Side-chain replacements in a nanobody against a mycobacterial antitermination regulator

The target is a transcription antitermination regulator from Mycobacterium, possibly a single domain of it.

Target sequence: MTQAHGYRPGEHRSRREIDLAIGVLMGVRRCSAQEALEVLVEAMRASGVGLGGVSRSLLSVISGDVEPTAACAAVAHWNAVLGLPSGRGC

Starting nanobody, numbered sequentially along the chain: QVQLVESGGGLVQAGGSLRLSCAASGSIDIILIMGWYRQAPGKQRELVATIDLSGRIDYADSVKGRFTISRDNAKNTVYLQMNSLKPEDTAVYYCRHLILEDGPDIDYWGQGTQVTVSS

Every structure and binding effect described here is a computational prediction, not a measurement.

The first variant, I99V/E101L/D105N, alters the binder's CDR3, where Glu101 grazes the target's Arg13 and Arg15 while Ile99 and Asp105 make no lasting contact. By prediction, it probably lowers affinity relative to the starting design, which remains the reference. No reliable pose emerges. A nonpolar leucine may sit poorly beside two arginines, but the replacements cannot be judged separately.

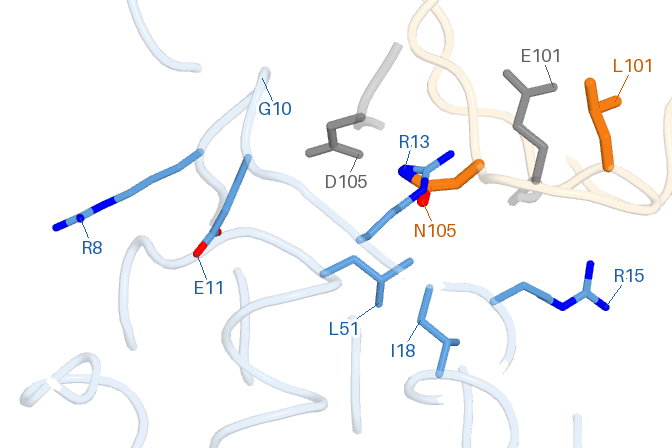
E101L and D105N near target Arg13, Arg15 and Leu51, with old side chains gray, new ones orange and target residues blue. These views use one predicted model apiece and draw its polar contacts as dashes; the text follows the consensus of the predictions, so the two can differ.

I33G/D102G replaces the binder's Ile33, which rests on the target's Met44 from CDR1, and Asp102, which brushes the target's Ser14. The variant is predicted to underperform the reference, and its placement is uncertain. Glycine removes a hydrophobic contact and loosens the backbone, either of which could be costly.

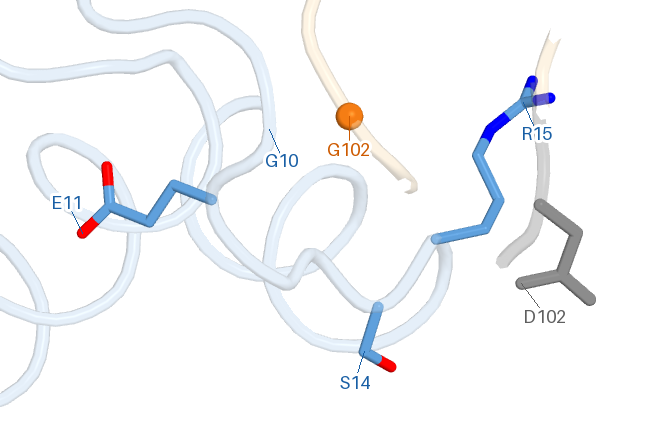
D102G near target Glu11, Ser14 and Arg15.

R56Y/I106Y changes the binder's Arg56, a CDR2 residue close to the like charge of the target's Arg45, and Ile106, which has no regular partner. The predicted effect on binding is an improvement, and this variant becomes the reference. In a shifted pose, Tyr56 lies against Arg45 and Tyr106 against the target's Ile18. The binder's Leu32 gains the target's Leu37 and Glu101 gains a backbone hydrogen bond to the target's Arg15, although binder Asp58 loses its salt bridge with Arg45. Relief of repulsion and added packing plausibly both contribute.

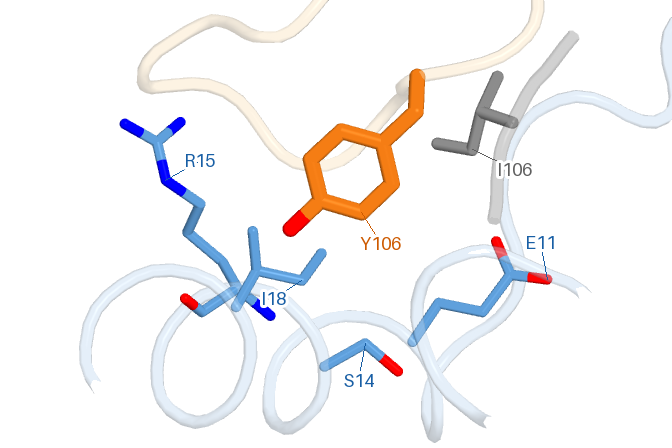
I106Y near target Ser14, Arg15 and Ile18.

G103D/Y108V involves two CDR3 residues that do not consistently touch the target. In this variant, the modelled interaction is greatly weakened, and no dependable pose is found. Lost contacts cannot explain this, so a change in loop shape is one possibility.

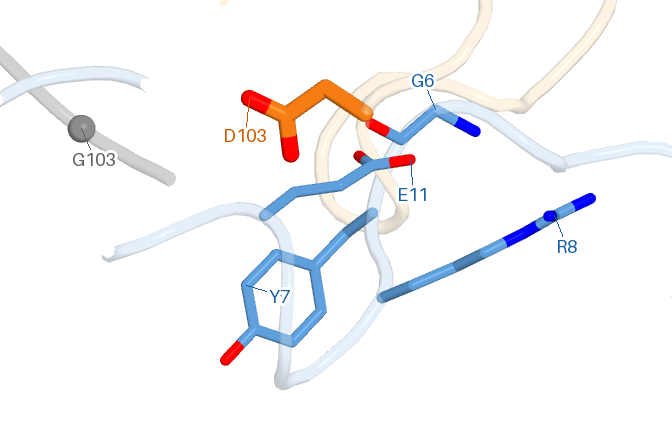
G103D near target Tyr7, Arg8 and Glu11.

E101Q/Y108V replaces the binder's Glu101, with its backbone hydrogen bond to the target's Arg15, and the unengaged Tyr108. There is reason to expect binding about as strong as that of the reference, which is retained. Gln101 keeps the bond and Val108 finds no partner, so the charge at 101 appears dispensable. The tolerance of Val108 also casts suspicion on G103D in the previous variant.

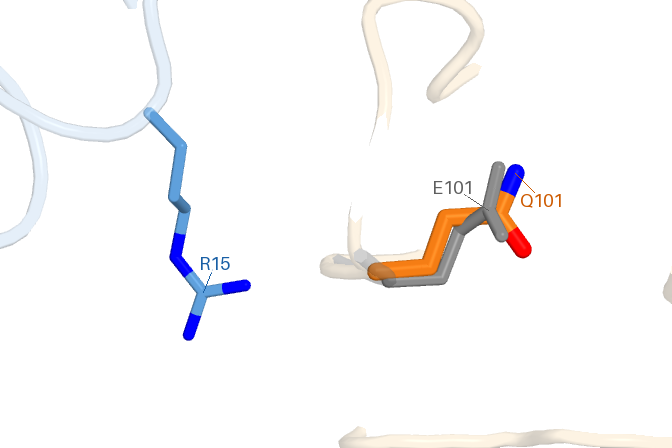
E101Q beside target Arg15.

L53V/Y106F trims the binder's Leu53, which lies on the target's helical Glu38 and Val41, and Tyr106, which lies on the target's Ile18. With these replacements, the complex is expected to be about as stable as before, and the reference stands. Val53 keeps both partners, and Phe106 meets Ser14 as well as Ile18. The binder's Leu32 reaches the target's Leu51, while the backbone bond from Glu101 disappears. Neither the longer leucine nor the tyrosine hydroxyl seems essential.

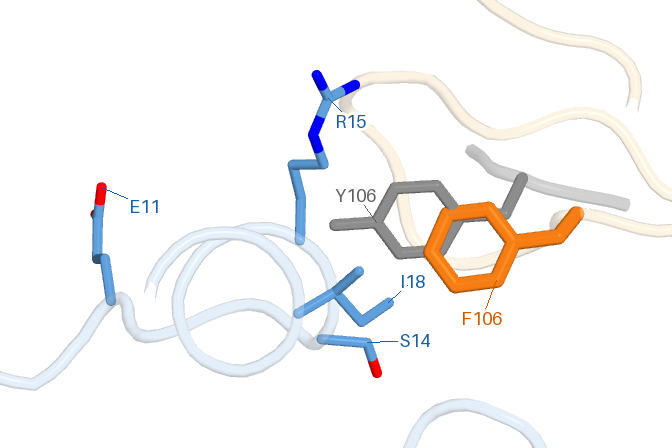
Y106F near target Ser14, Arg15 and Ile18.

S54R/P104T alters the binder's Ser54, in contact with the target's Glu38, and Pro104, which has no steady partner. By prediction, it probably lowers affinity sharply, and the pose is unresolved. Arginine complements glutamate in charge but may not fit where serine does, and removing proline may also reshape CDR3.

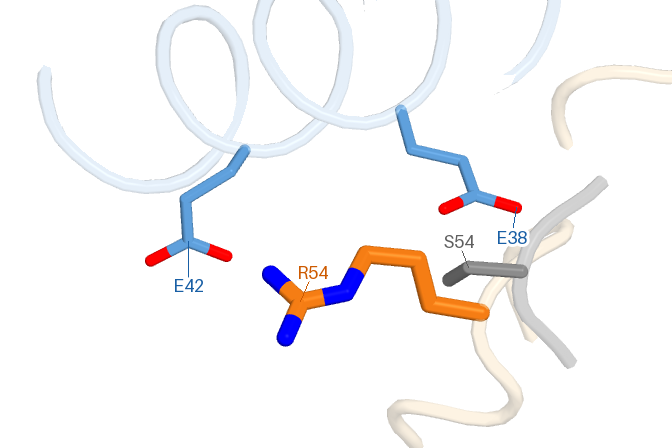
S54R near target Glu38 and Glu42.

I33V/S54N/L100D changes three contacting binder residues: Ile33 meets the target's Val41, Ser54 its Glu38, and Leu100 its Arg15, Ile18 and Leu37. The set is predicted to fall far behind the reference, with no credible pose. A carboxylate against isoleucine and leucine is a likely liability, since it gives up water without gaining polar partners from them, though the other replacements may share the cost.

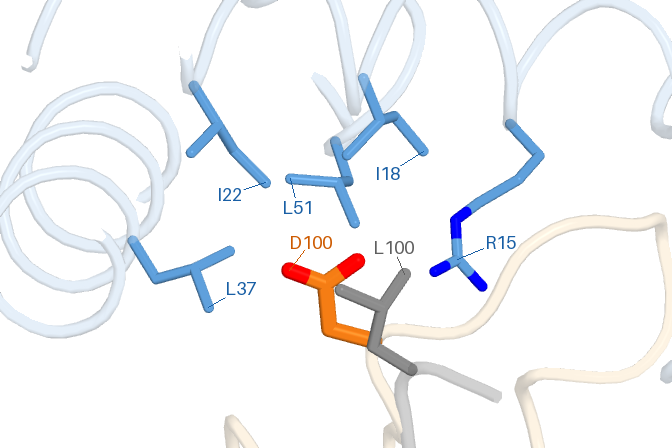
L100D near target Arg15, Ile18, Leu37 and Leu51.

E101Q/G103D/P104G acts on CDR3, where Glu101 makes its backbone bond to the target's Arg15 and Gly103 and Pro104 make no lasting contact. The predicted effect on binding is a large improvement, making this the new reference. Gln101 keeps the bond, Asp103 brushes the target's Ser14 and Arg15, and Gly104 brushes Arg15. The pose shifts: the binder's Asp105 meets the target's Leu51, Tyr106 moves from the target's Ile18 to its Tyr7, and Asp107 forms a backbone-to-backbone hydrogen bond with its Gly6.

The new side-chain contacts are light, so the gain probably comes from a rearranged loop. G103D earlier belonged to a much poorer variant, and a neighbouring glycine in place of proline may be what accommodates it.

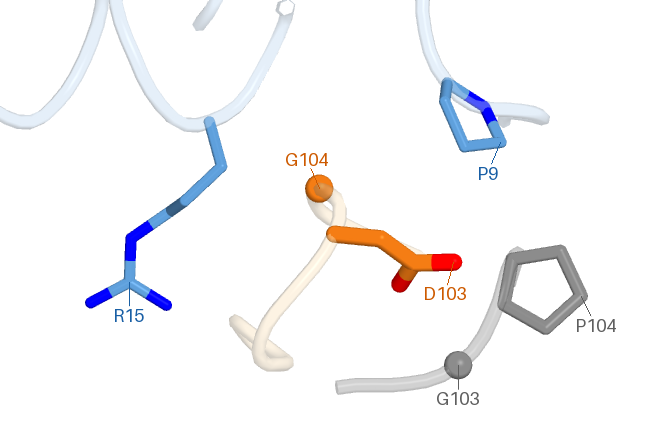
P104G and G103D near target Pro9 and Arg15.

L100G/D103G removes the side chains of binder Leu100, now against the target's Arg15 and Leu37, and Asp103, lightly touching its Ser14 and Arg15. In this variant, the modelled interaction is much weaker and has no well-defined pose. A hydrophobic anchor is probably lost, and the added glycines may leave CDR3 too mobile.

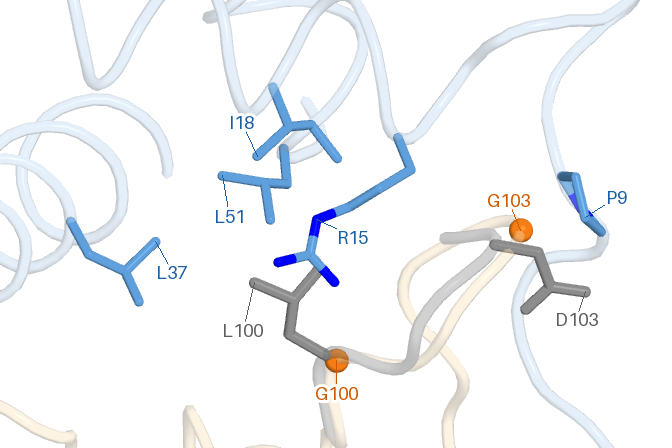
D103G and L100G near target Arg15, Ile18 and Leu37.

D52T/S54G/D105G replaces the binder's Asp52, which touches the target's Val41 and forms a salt bridge with its Arg45, along with Ser54 on the target's Glu38 and Asp105 on its Leu51. There is reason to expect far weaker binding. The binder cannot be placed with confidence. Threonine cannot supply the salt bridge and the glycines offer little surface, so several losses may add up.

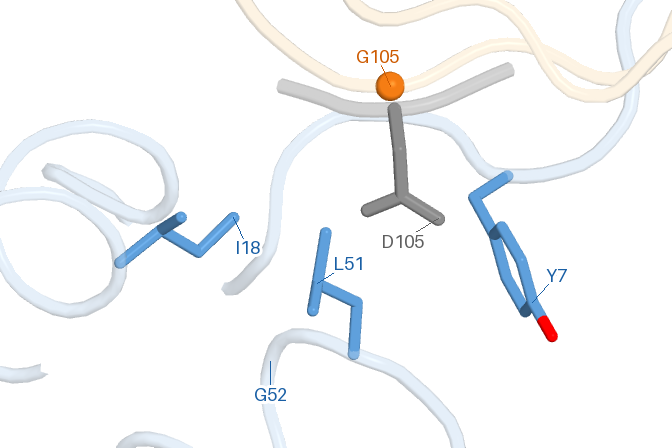
D105G near target Tyr7, Ile18, Leu51 and Gly52.

L100Y/Q101E/Y106E changes the binder's Leu100, on the target's Arg15 and Leu37, Gln101, with its backbone bond to Arg15, and Tyr106, on the target's Tyr7. Once the binder acquires these, the complex is expected to be far less stable. The pose moves, Tyr100 settles on the target's Ile18 and Leu51, Glu101 only grazes Arg15, and Glu106 has no partner. Binder Ile33, Asp107 and Tyr108 lose the target's Val41, Gly6 and His5, respectively. Glutamate at 101 was acceptable earlier, so the bulk at 100 or the missing ring at 106 is the likelier cause.

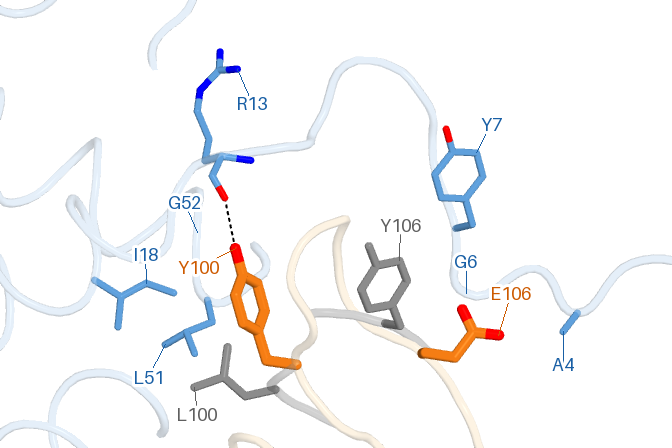
L100Y and Y106E near target Tyr7, Ile18 and Leu51.

I33Y/Q101W puts aromatic rings in place of the binder's Ile33, on the target's Val41, and Gln101, with its backbone bond to the target's Arg15. By prediction, it probably reduces affinity greatly. Tyr33 makes no stable contact, Trp101 merely skims Arg15, and the backbone bond from binder Asp107 to target Gly6 is lost. The rings seem to disturb the fit without adding useful surface.

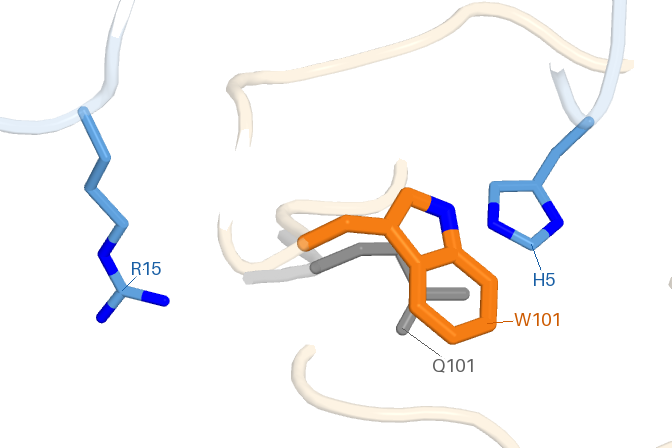
Q101W near target His5 and Arg15.

D29L/Y56L replaces the binder's Asp29, a CDR1 residue just reaching the target's Arg15, and Tyr56, on the target's Arg45. The pair is predicted to underperform the reference. Both leucines keep those contacts, but binder Asp107 loses its bond to target Gly6. The contacts explain little, although an acid and an aromatic face are generally better partners for arginine than leucine is.

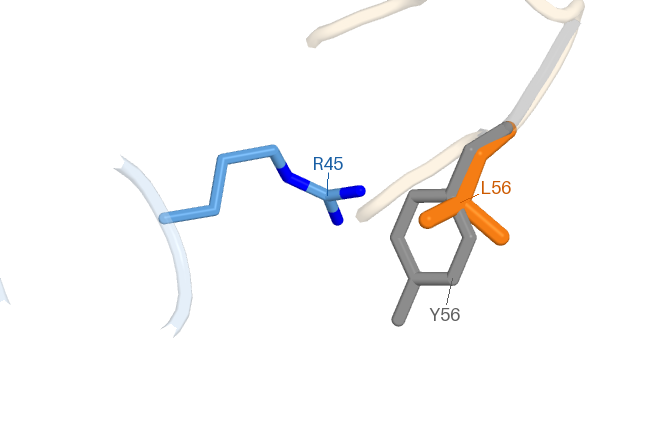
Y56L beside target Arg45.

L32I/D52S/D107V alters the binder's Leu32, on the target's Leu37 and Val41, Asp52, on Val41 and paired with the target's Arg45, and Asp107, backbone-bonded to the target's Gly6. The predicted effect on binding is a reduction. Ile32 keeps its partners and adds the target's Leu51, but Ser52 only grazes Val41, and Val107 only grazes Gly6 and Tyr7. Binder Ile33 and Leu100 also lose Val41 and Leu37, respectively. The lost salt bridge, hydrogen bond and packing apparently outweigh the gain.

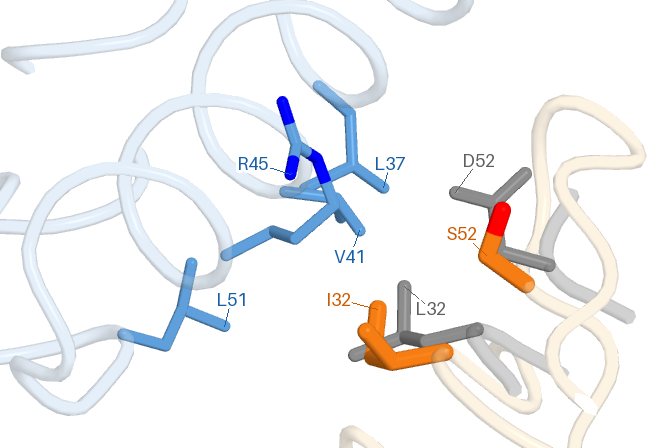
L32I and D52S near target Leu37, Val41, Arg45 and Leu51.

D52E/D105Y enlarges the binder's Asp52, which contacts the target's Val41 and Arg45, and Asp105, which rests on its Leu51. In this variant, the modelled interaction is strengthened, and it becomes the reference. Glu52 keeps Val41 and the salt bridge while also packing along Arg45. Tyr105 lies against the target's Arg13, Ser14, Ile18 and Leu51, pairs its backbone with that of Arg13, and hydrogen-bonds to the backbone of the target's Gly52.

As the pose shifts, binder Ile30 moves from the target's Leu37 to its Gln34, Leu53 leaves Val41, and Asp107 releases the target's Gly6. Tyrosine plausibly suits this site by combining a hydrophobic ring with a polar tip, though its share cannot be separated from that of Glu52.

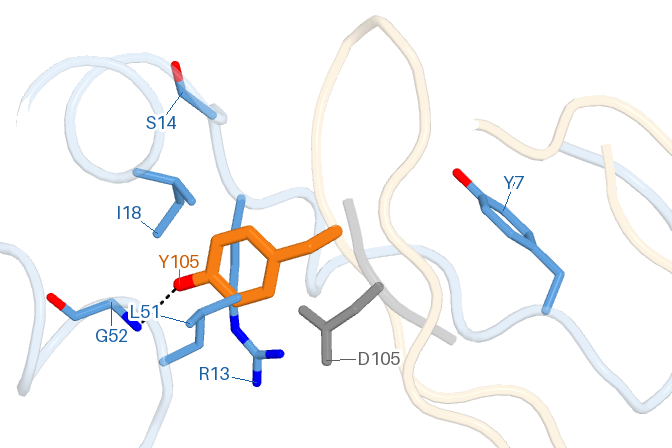
D105Y among target Arg13, Ser14, Ile18, Leu51 and Gly52.

D103G/Y105V replaces the binder's Asp103, now against the target's His12, and Tyr105, with its packing and two hydrogen bonds. There is reason to expect much weaker binding, and no trustworthy pose results. Valine has neither the reach nor the hydroxyl of tyrosine, and glycine may further loosen the loop.

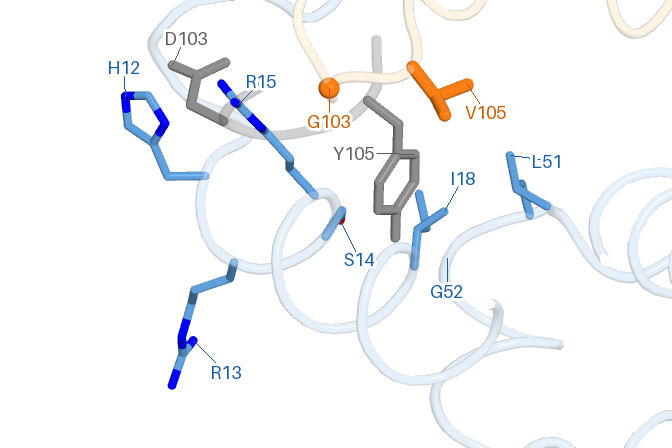
Y105V and D103G near target His12, Arg13, Ile18 and Leu51.

E52R/S54D/D107E changes the binder's Glu52, on the target's Val41 and paired with its Arg45, Ser54, on its Glu38, and Asp107, which skims its Arg13. With this set, the complex is expected to be far less stable. Its pose is uncertain, but in the reference geometry Arg52 would face Arg45 and Asp54 would face Glu38, so repulsion is a likely cause.

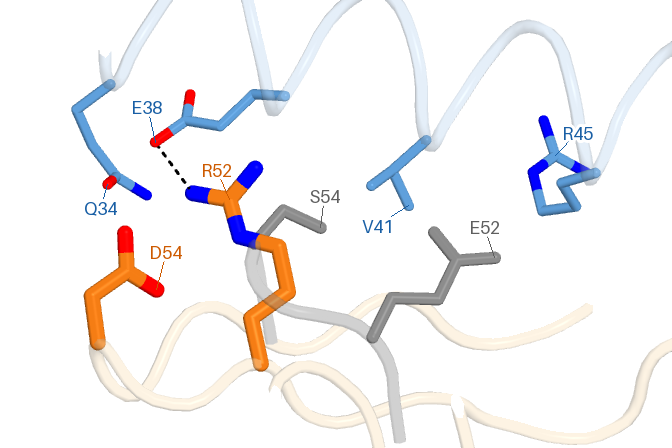
E52R and S54D near target Glu38, Val41 and Arg45.

Y56R/L98V/Y105D alters the binder's Tyr56, on the target's Arg45, Leu98, on its Met44, and Tyr105, which spans its Arg13, Ser14, Ile18, Leu51 and Gly52. By prediction, it probably lowers affinity. Arg56 still touches Arg45 but brings like charges together, Val98 loses Met44, and Asp105 keeps only Leu51. In the shifted pose, binder Ile30 returns from the target's Gln34 to its Leu37 and Leu100 gains Ile18, evidently too little to compensate.

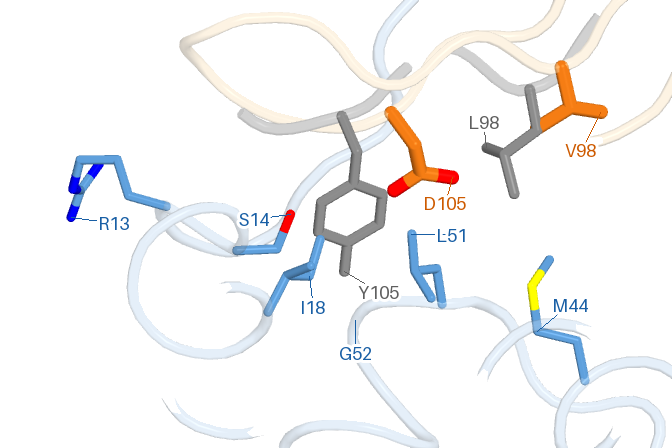
Y105D and L98V near target Ile18, Met44 and Leu51.

The best design overall is the D52E/D105Y variant, which carries D52E/R56Y/E101Q/G103D/P104G/D105Y/I106Y relative to the start. It has a confidently modelled interface and is predicted to bind far better than the starting nanobody.

Final sequence: QVQLVESGGGLVQAGGSLRLSCAASGSIDIILIMGWYRQAPGKQRELVATIELSGYIDYADSVKGRFTISRDNAKNTVYLQMNSLKPEDTAVYYCRHLILQDDGYYDYWGQGTQVTVSS

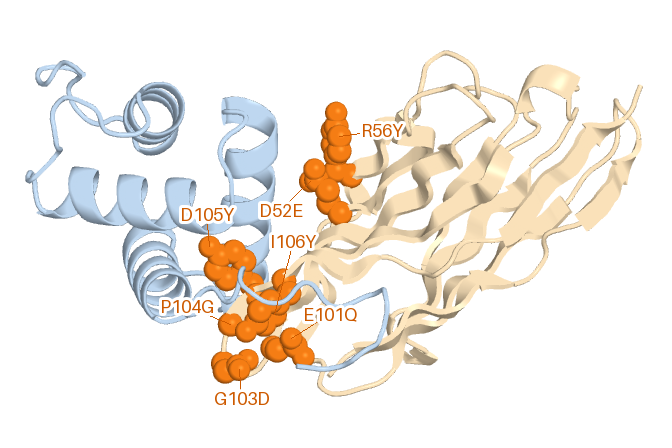
The final complex, with the target pale blue, the binder pale orange and side chains that differ from the start as orange spheres.

Along the target's helical surface, the predictions favor aliphatic binder residues: Leu32, Ile33, Leu98 and Leu100 together cover Leu37, Val41 and Met44, while Ile30 and Leu53 meet Gln34. They favor an acid at binder position 52 and tyrosine at 56 for the target's Arg45, and keeping the small, neutral Ser54 against its Glu38.

Toward the target's loop from His12 to Arg15, they favor Tyr105, which also reaches Ile18, Leu51 and Gly52. Supporting it are binder Asp103 and Tyr106 against His12, the flexible Gly104, a polar residue at 101 making a backbone bond to Arg15, and Asp29 in a salt bridge with that arginine.

The predictions disfavor like charges facing the target's Arg45 or Glu38, glycine or bulky rings at binder positions 33 and 100, an acid at 100, and shrinking Tyr105. Because every variant combines replacements, these preferences are inferences, and those in CDR3 appear to depend on the neighbouring residues.